# Editing a minibinder against a YCII-related domain-containing protein

The target is a YCII-related domain-containing protein from Sporidiobolaceae.

Target sequence: MLSLARPLARTSGLCLAQPARLSRRFPTSPVLRSFSMSASSAQKHNPWAEQLPKPADQLNSYLASLPDFAEGSKRMSIRPKHLEHAAEGFKLGWIVQAGATFADDSRTQMTGSWFLLREESLEKARARLAQDVYATDGAWDMSRATITPVAIAKH

Starting binder: SEAERLREEIQADANRLVAMAENNGISVAEFMKQAEMGVPEPTELFREFLENLREVASSLPAEEWRAAVREYLRSLSLAELRDLRDQFNSIPFI

Co-folded model of the target and the binder:
């Protein structure tokens, strides 16, 4: 039997000329609705965009656990700005790795963040994290944050 | 087969993305936007997948939109499935 994936060499994406059949879209999809994207217009200093004081591999490494407020965390409303800011941190080398923490193995309920970051000292690592929009605008409960100096295994 | 594994993985990822929006009190539309903006180089296939997912998950019961996703994934080539897998794996959950 030939491949069930019929030649999908047609334009990736939705065929706007197709009537309600939706064979190039999810079957049973309704007509696309207008979607207006609203982004926060608030200007915030990006602590992750600052120039590194020395090459990243000459900085210390810190592992941070950054719990959200248990009630009323504003994570989701702040997140577009956080993603924008953190992208610079990955690019410049401030942030080695990072991710969300979750309540359980389903990984559907975010409870905070973890960061593996570069900095000159523990005090400076905390100060930098405290400038993140998640810290300043009410996502992270910094009173419950933990920050530990670490070594990163190299291969 | 690899295609079957990828379809199962992508289905699970799509289901989890919608569940994340629901469990974190954010609209599916807004969360799909965030997922796309977090990916460094989103492909057109991935953008269109998220747009379709946003539309069906906001307008259909869960069993219906999940079935629609499953059928759509069966229509994709192996290369397209690999693209979607790589794109989902690059979403920065931070």
């Amino acid at each position: 039997m030939l491949s069930l994936a019929r030649p999908l060499a047609r334009t990736s994406g939705l065929c706007l000329a197709q009537p309600a059949r939706l064979s190039r879209r999810f079957p049973t999809s309704p007509v696309l609705r207008s979607f207006s994207m609203s982004a926060s217009s608030a200007q915030k200093h990006n602590p992750w965009a600052e120039q590194l004081p020395k090459p990243a591999d000459q900085l210390n490494s810190y592992l941070a656990s950054l719990p959200d407020f248990a009630e009323g965390s504003k994570r989701m409303s702040i997140r577009p700005k956080h993603l924008e800011h953190a992208a610079e941190g990955f690019k410049l080398g401030w942030i080695v790795q990072a991710g969300a923490t979750f309540a359980d193995d389903s990984r559907t309920q975010m409870t905070g963040s973890w960061f593996l970051l570069r900095e000159e000292s523990l005090e400076k690592a905390r100060a930098r994290l405290a400038q993140d929009v998640y810290a300043t605008d009410g996502a992270w409960d910094m009173s419950r944050a933990t920050i530990t100096p670490v070594a990163i295994a190299k291969h | 087969s690899e295609a079957e594994r990828l379809r199962e993985e992508i289905q699970a990822d799509a289901n989890r993305l919608v569940a994340m929006a629901e469990n974190n009190g954010i609209s599916v539309a807004e969360f799909m936007k965030q997922a796309e903006m977090g990916v460094p180089e989103p492909t057109e296939l991935f953008r269109e997948f998220l747009e379709n997912l946003r539309e069906v998950a906001s307008s259909l019961p869960a069993e219906e939109w999940r079935a629609a996703v499953r059928e759509y994934l069966r229509s994709l080539s192996l290369a397209e499935l690999r693209d979607l897998r790589d794109q989902f794996n690059s979403i920065p959950f931070i």

Every structure and binding outcome here is predicted by computation rather than measured.

## Variant 1: M20->N/E71->Q

M20->N/E71->Q is predicted to bind more weakly than the starting design, which remains the incumbent. In binder helix 1, M20 rests against target F102 and T108. Asparagine keeps the T108 contact and hydrogen-bonds to the backbone of target R107, but leaves F102. In helix 4, Q71 loses target P27, and the pose shifts. Giving up nonpolar contact with an aromatic ring may be the cost, though the edits are not separated.

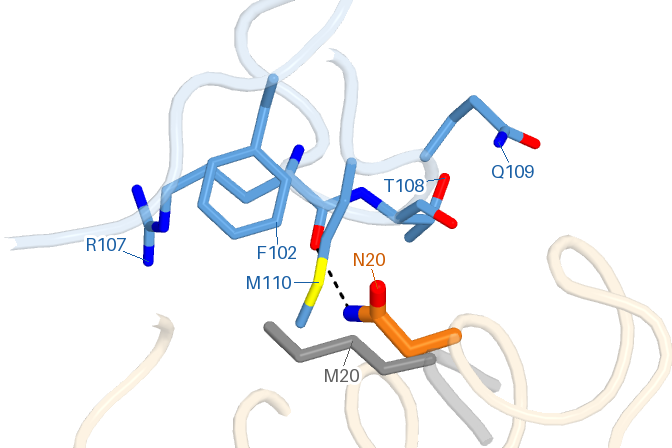
M20->N near target F102, R107 and T108, with the old side chain gray, the new one orange and target residues blue. These views use one predicted model apiece and draw its polar contacts as dashes; some don't hold up in repeat predictions, and the text doesn't count them.

## Variant 2: K33->D/F88->L

K33->D/F88->L leaves predicted binding about the same, and the incumbent stays. Binder K33, in helix 2, only grazes target A39, and aspartate finds no lasting partner. Position 88, in helix 5, has none with either side chain. The pose shifts, but neither position appears to support much of the interface.

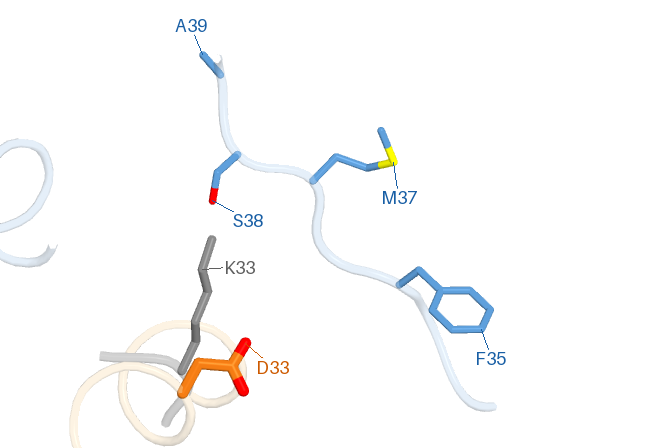
K33->D with target F35, M37, S38 and A39.

## Variant 3: E30->R/F31->D/L76->R

E30->R/F31->D/L76->R is predicted to bind far more weakly and is dropped. In the incumbent, F31 of helix 2 lies against target M76 and M110, whereas binder E30 brushes target P80 and the binder's loop residue L76 has no stable contact. The variant cannot be placed reliably, so its contacts are unknown. A charge facing two methionines is a plausible cause.

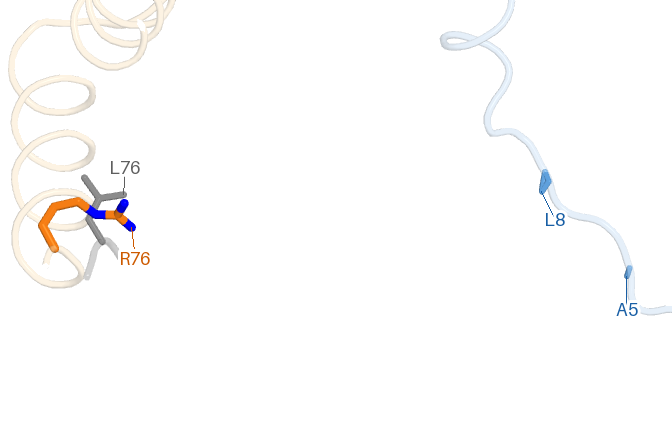
L76->R with target A5 and L8.

## Variant 4: S59->P/F93->H

With S59->P/F93->H, the binder is predicted to bind more weakly, so neither edit is kept. Binder loop residue 93 retains its backbone-to-backbone hydrogen bond with target A100, and P59 gains a glancing contact with target P30. These contacts do not explain the loss. Proline might disturb helix 3, or the more polar histidine might suit its surroundings less well.

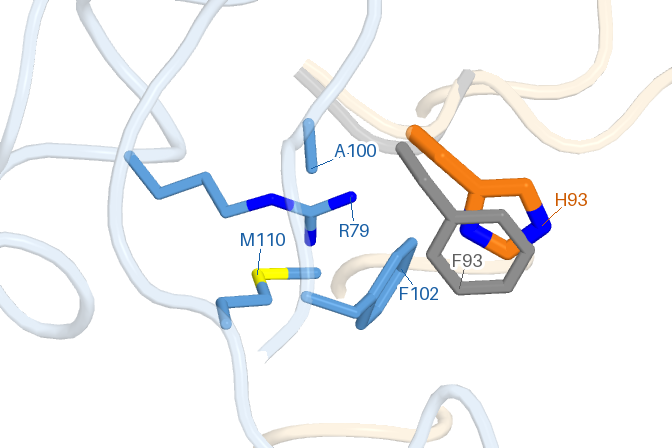
F93->H with target R79, A100, F102 and M110.

## Variant 5: E30->S/F31->S/Y72->L

Predicted binding is far weaker for E30->S/F31->S/Y72->L, and the incumbent stands. Serine at binder position 31 no longer reaches target M76 and M110. In helix 4, L72 exchanges the tyrosine's packing against target R24 and F26 for a light touch on T11. As the pose shifts, binder M20 also leaves target F102. A second large loss involving F31 suggests that its nonpolar bulk matters.

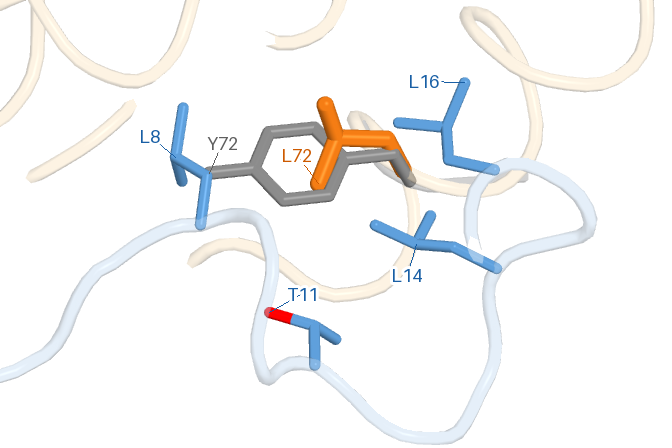
Y72->L with target L8, T11 and L14, the old binder overlaid on the new pose.

## Variant 6: E55->V/A68->L

E55->V/A68->L is predicted to bind about as tightly as the incumbent and is not adopted. Valine removes the salt bridge from binder helix 3 to target R25, and leucine in helix 4 loses the alanine's contact with target P27. Binder N23 picks up packing against target Q109 in the shifted pose. The lost contacts seem dispensable or easily offset.

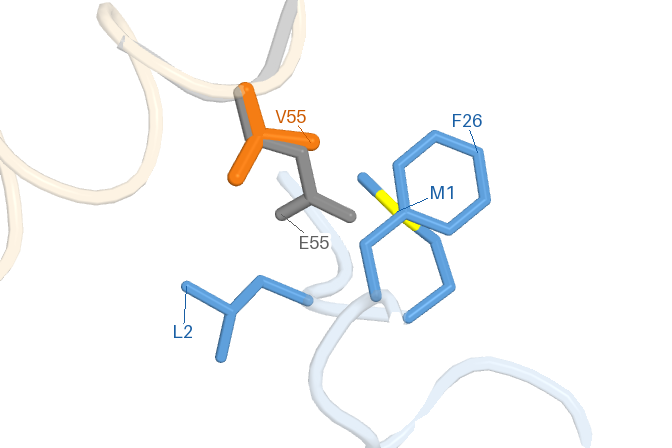
E55->V with target M1, L2 and F26, the old binder overlaid on the new pose.

## Variant 7: R16->K/E71->F

R16->K/E71->F is predicted to bind much more weakly and is discarded. R16, in binder helix 1, lies against target R107 despite their shared positive charge. Lysine keeps the like charges close but loses the packing, while F71 loses target P27. Arginines can stack their flat guanidinium groups, so lysine may retain the repulsion without that compensation. Either edit could nonetheless be responsible.

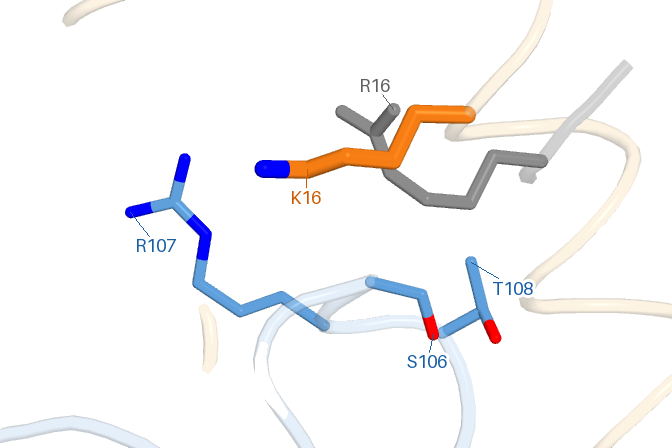
R16->K with target S106, R107 and T108.

## Variant 8: E30->L/A68->W/E80->Q

E30->L/A68->W/E80->Q sharply weakens predicted binding, leaving the incumbent in place. None of the new side chains holds a target contact. Binder E30's marginal contact with target P80 and binder A68's packing against target P27 disappear, and position 80 in helix 5 has nothing to lose. The bulky tryptophan may drive the accompanying pose shift, but the contacts do not account for so large a drop.

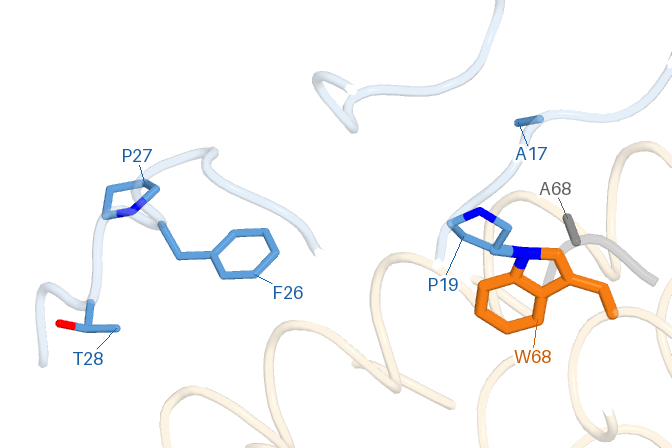
A68->W with target F26, P27 and T28.

## Variant 9: A19->N/Q34->I/N52->M

A19->N/Q34->I/N52->M is predicted to bind far more weakly and is set aside. The incumbent's Q34, in helix 2, hydrogen-bonds to target R79 and the M76 backbone while lying against R79 and P80. Binder A19 sits against target T108, and binder N52 engages target R25 and F26. No dependable pose emerges for the variant. Isoleucine cannot supply glutamine's side-chain hydrogen bonds, a likely cost, although crowding at position 19 could also contribute.

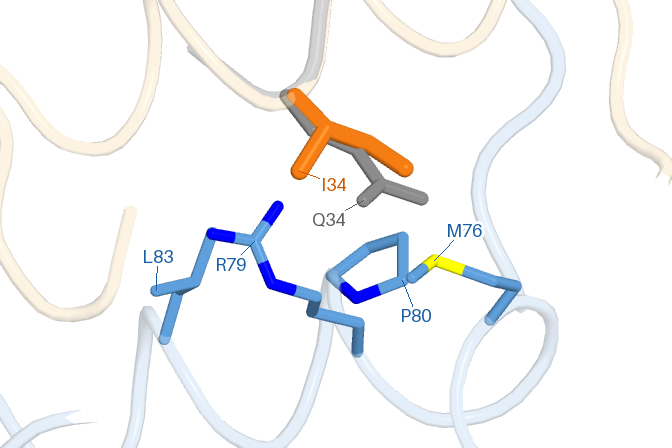
Q34->I with target M76, R79 and P80, the variant overlaid on the earlier design's pose.

## Variant 10: F31->L/R54->K/F93->L

The binder carrying F31->L/R54->K/F93->L is predicted to bind more weakly, and the incumbent holds. Binder L31 only skims target M76 and R79, where phenylalanine packs against both M76 and M110. L93 keeps the backbone bond to target A100, and K54 in helix 3 loses a faint contact with target R33. Leucine may partly substitute for F31, which would fit a milder loss than in the serine and aspartate variants.

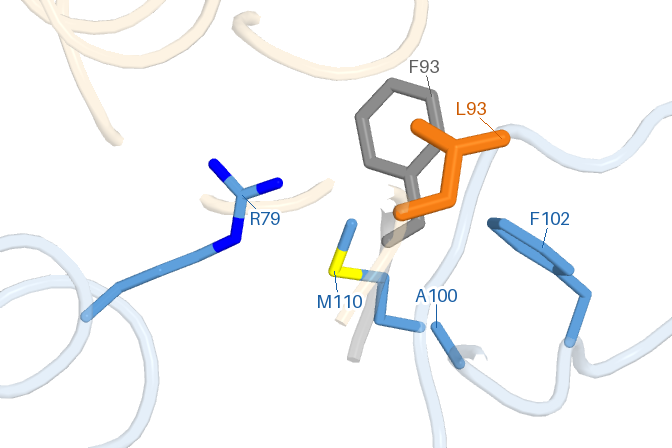
F93->L with target R79, A100, F102 and M110.

## Variant 11: D13->G/A35->V/A68->S

D13->G/A35->V/A68->S is predicted to bind more tightly and becomes the incumbent, carrying all three edits forward. Binder positions 13, in helix 1, and 35, in helix 2, have no lasting target contact before or after. S68 only brushes target F26 and P27, and binder F31 loses target M110 while keeping M76. The contacts leave this gain unexplained, though a change in how the helices settle is possible.

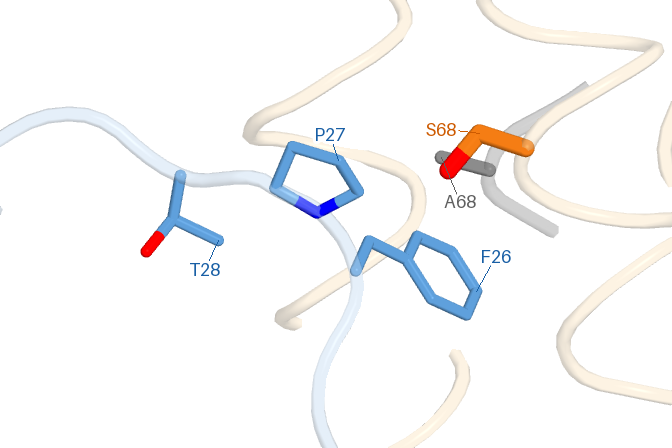
A68->S with target F26, P27 and T28.

## Variant 12: M20->D/E55->S/V56->W

Against the new incumbent, M20->D/E55->S/V56->W is predicted to bind far more weakly and is rejected. The incumbent's M20 nestles among target F102, T108 and M110, its V56 meets target F26, and its E55 now has no stable partner. The variant's placement is too uncertain to read. Aspartate is short and costly to strip of water, so it probably suits the methionine's largely nonpolar site poorly.

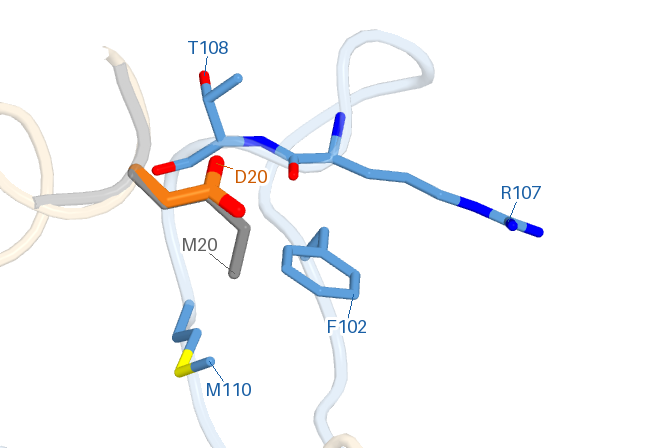
M20->D with target F102, T108 and M110, the variant overlaid on the earlier design's pose.

## Variant 13: E55->Y/V56->W/Y72->F

Predicted binding is essentially unchanged by E55->Y/V56->W/Y72->F, so the incumbent stays. Binder Y55 finds no partner, W56 loses target F26, and F72 keeps target R24 but releases S23 and F26. Packing around target F26 therefore looks optional. Because V56->W is tolerated here, M20->D becomes the likelier cause of the loss in variant 12.

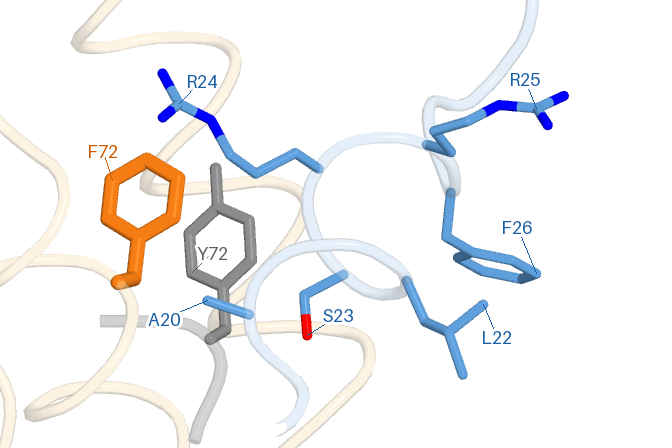
Y72->F with target S23, R24 and F26.

## Variant 14: N24->L/E48->K/S68->R

N24->L/E48->K/S68->R is predicted to bind much more weakly and is not kept. In binder helix 1, N24 packs against target M76 and M110 and hydrogen-bonds to the backbones of T108 and M110. Leucine preserves only the packing. Binder K48 loses the glutamate's salt bridge to target R24, binder R68 grazes target M1 and L2, and the complex adopts a different pose. Hydrogen bonds from position 24 may help align helix 1, though the added positive charges could matter too.

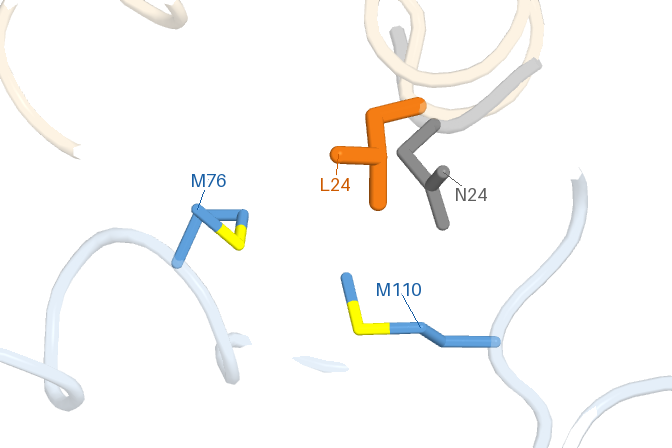
N24->L with target M76 and M110, the old binder overlaid on the new pose.

## Variant 15: E48->Y/F49->L

E48->Y/F49->L is predicted to bind about as well as the incumbent, which is retained. Both helix 3 positions disengage, giving up the salt bridge to target R24 and the packing against target F26. In the shifted pose, the backbone of binder I94 gains a hydrogen bond to target R75. Losing that salt bridge thus seems insufficient to explain variant 14.

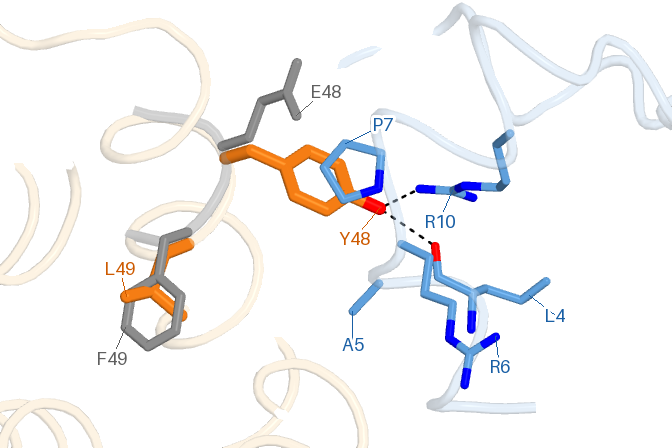
E48->Y/F49->L with target L4, R6 and R10, the old binder overlaid on the new pose.

## Variant 16: M20->F/F31->D

With M20->F/F31->D, predicted binding is far weaker, and both edits are dropped. They replace the binder methionine that meets target F102, T108 and M110 and the ring that covers target M76. No trustworthy pose results, as in variant 3, which shares F31->D. The aspartate may be enough to explain both, so whether position 20 accepts phenylalanine is unresolved.

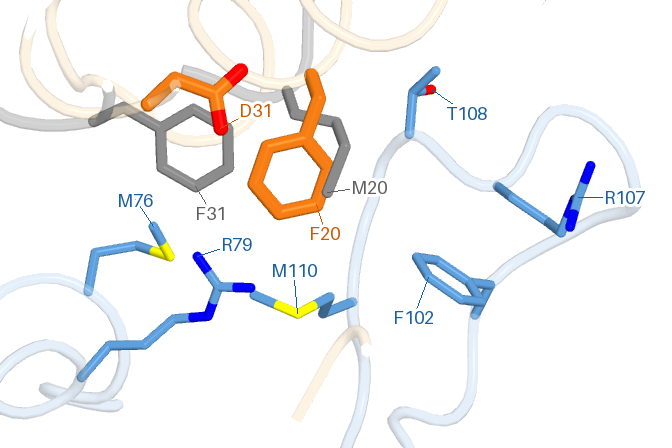
M20->F/F31->D with target M76, F102, T108 and M110.

## Variant 17: N24->H/L45->I

N24->H/L45->I is predicted to bind more tightly, and both edits enter the incumbent. Binder H24 keeps the packing against target M76 and M110 and the bond to the M110 backbone, adding packing and a hydrogen bond with Q109. As the pose shifts, binder N23 takes over the bond to the target T108 backbone, and binder F93 gains target F102.

Position 45, in helix 3, has no stable target contact either way. Histidine, which offers both a flat packing surface and hydrogen-bonding nitrogens, is thus the likelier contributor, although it is not tested alone.

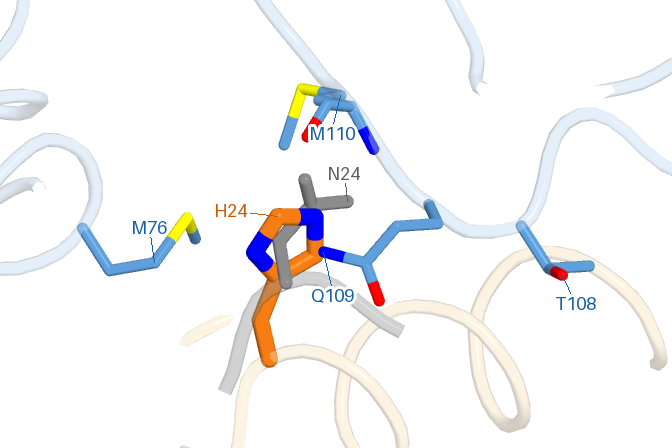
N24->H with target M76, T108, Q109 and M110.

## Variant 18: V69->Q/E71->S/Y72->L

V69->Q/E71->S/Y72->L makes little difference to predicted binding, and the incumbent remains. Binder positions 69 and 71 have no persistent partner before or after, while L72 trades packing against target A9 for fleeting contact with A5 and R6. This part of helix 4 seems to contribute little. Tolerance of Y72->L here also points toward F31->S as the problem in variant 5.

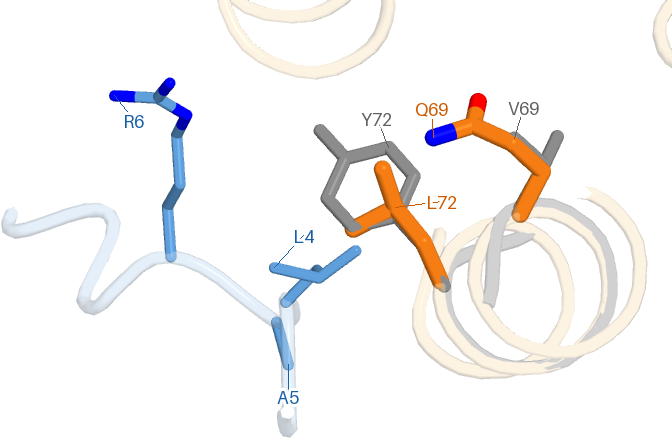
Y72->L/V69->Q with target L4, A5 and R6, the old binder overlaid on the new pose.

## Final design: D13->G/N24->H/A35->V/L45->I/A68->S

The best design is variant 17, which inherits the edits of variant 11. It is predicted to bind far more tightly than the start, with a confidently modelled interface.

Final binder: SEAERLREEIQAGANRLVAMAENHGISVAEFMKQVEMGVPEPTEIFREFLENLREVASSLPAEEWRASVREYLRSLSLAELRDLRDQFNSIPFI

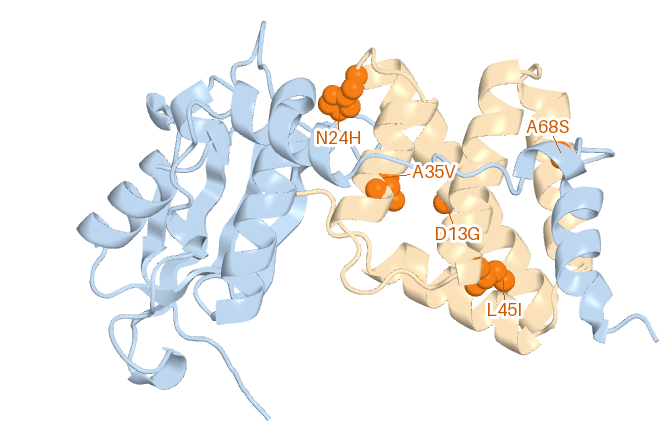
The whole final complex, with the target pale blue, the binder pale orange and side chains that differ from the start as orange spheres.

## What the predictions favor

The predictions favor a binder whose first helix follows the target's R107 to M110 loop. The preferred binder residues are arginine at 16 against target R107, a small alanine at 19 and a hydrogen-bonding asparagine at 23 against T108, and a flexible, nonpolar methionine at 20 among F102, T108 and M110. Binder position 24 appears to need both packing and hydrogen bonding, with histidine in the best design.

On the target helix spanning M76 to L83, they favor hydrophobic cover of M76 by binder I26 and an aromatic F31, hydrogen bonds from binder Q34, and binder M37 against target P80. At the binder's tail, F93 pairs its backbone with target A100 and packs against F102. Binder I94 fits among target H82, L83, A98 and G99, its backbone bonding to R79 and Y134.

Contacts from binder helices 3 and 4 to the target's N-terminal region vary between poses and are often lost without predicted cost. Because every variant combines edits, single-position rules remain inferences. With that caveat, the predictions argue against short polar or charged residues at binder positions 20 and 31, purely nonpolar ones at 24 and 34, lysine at 16, replacing F31 or F93, and large aromatics at 68 or 71.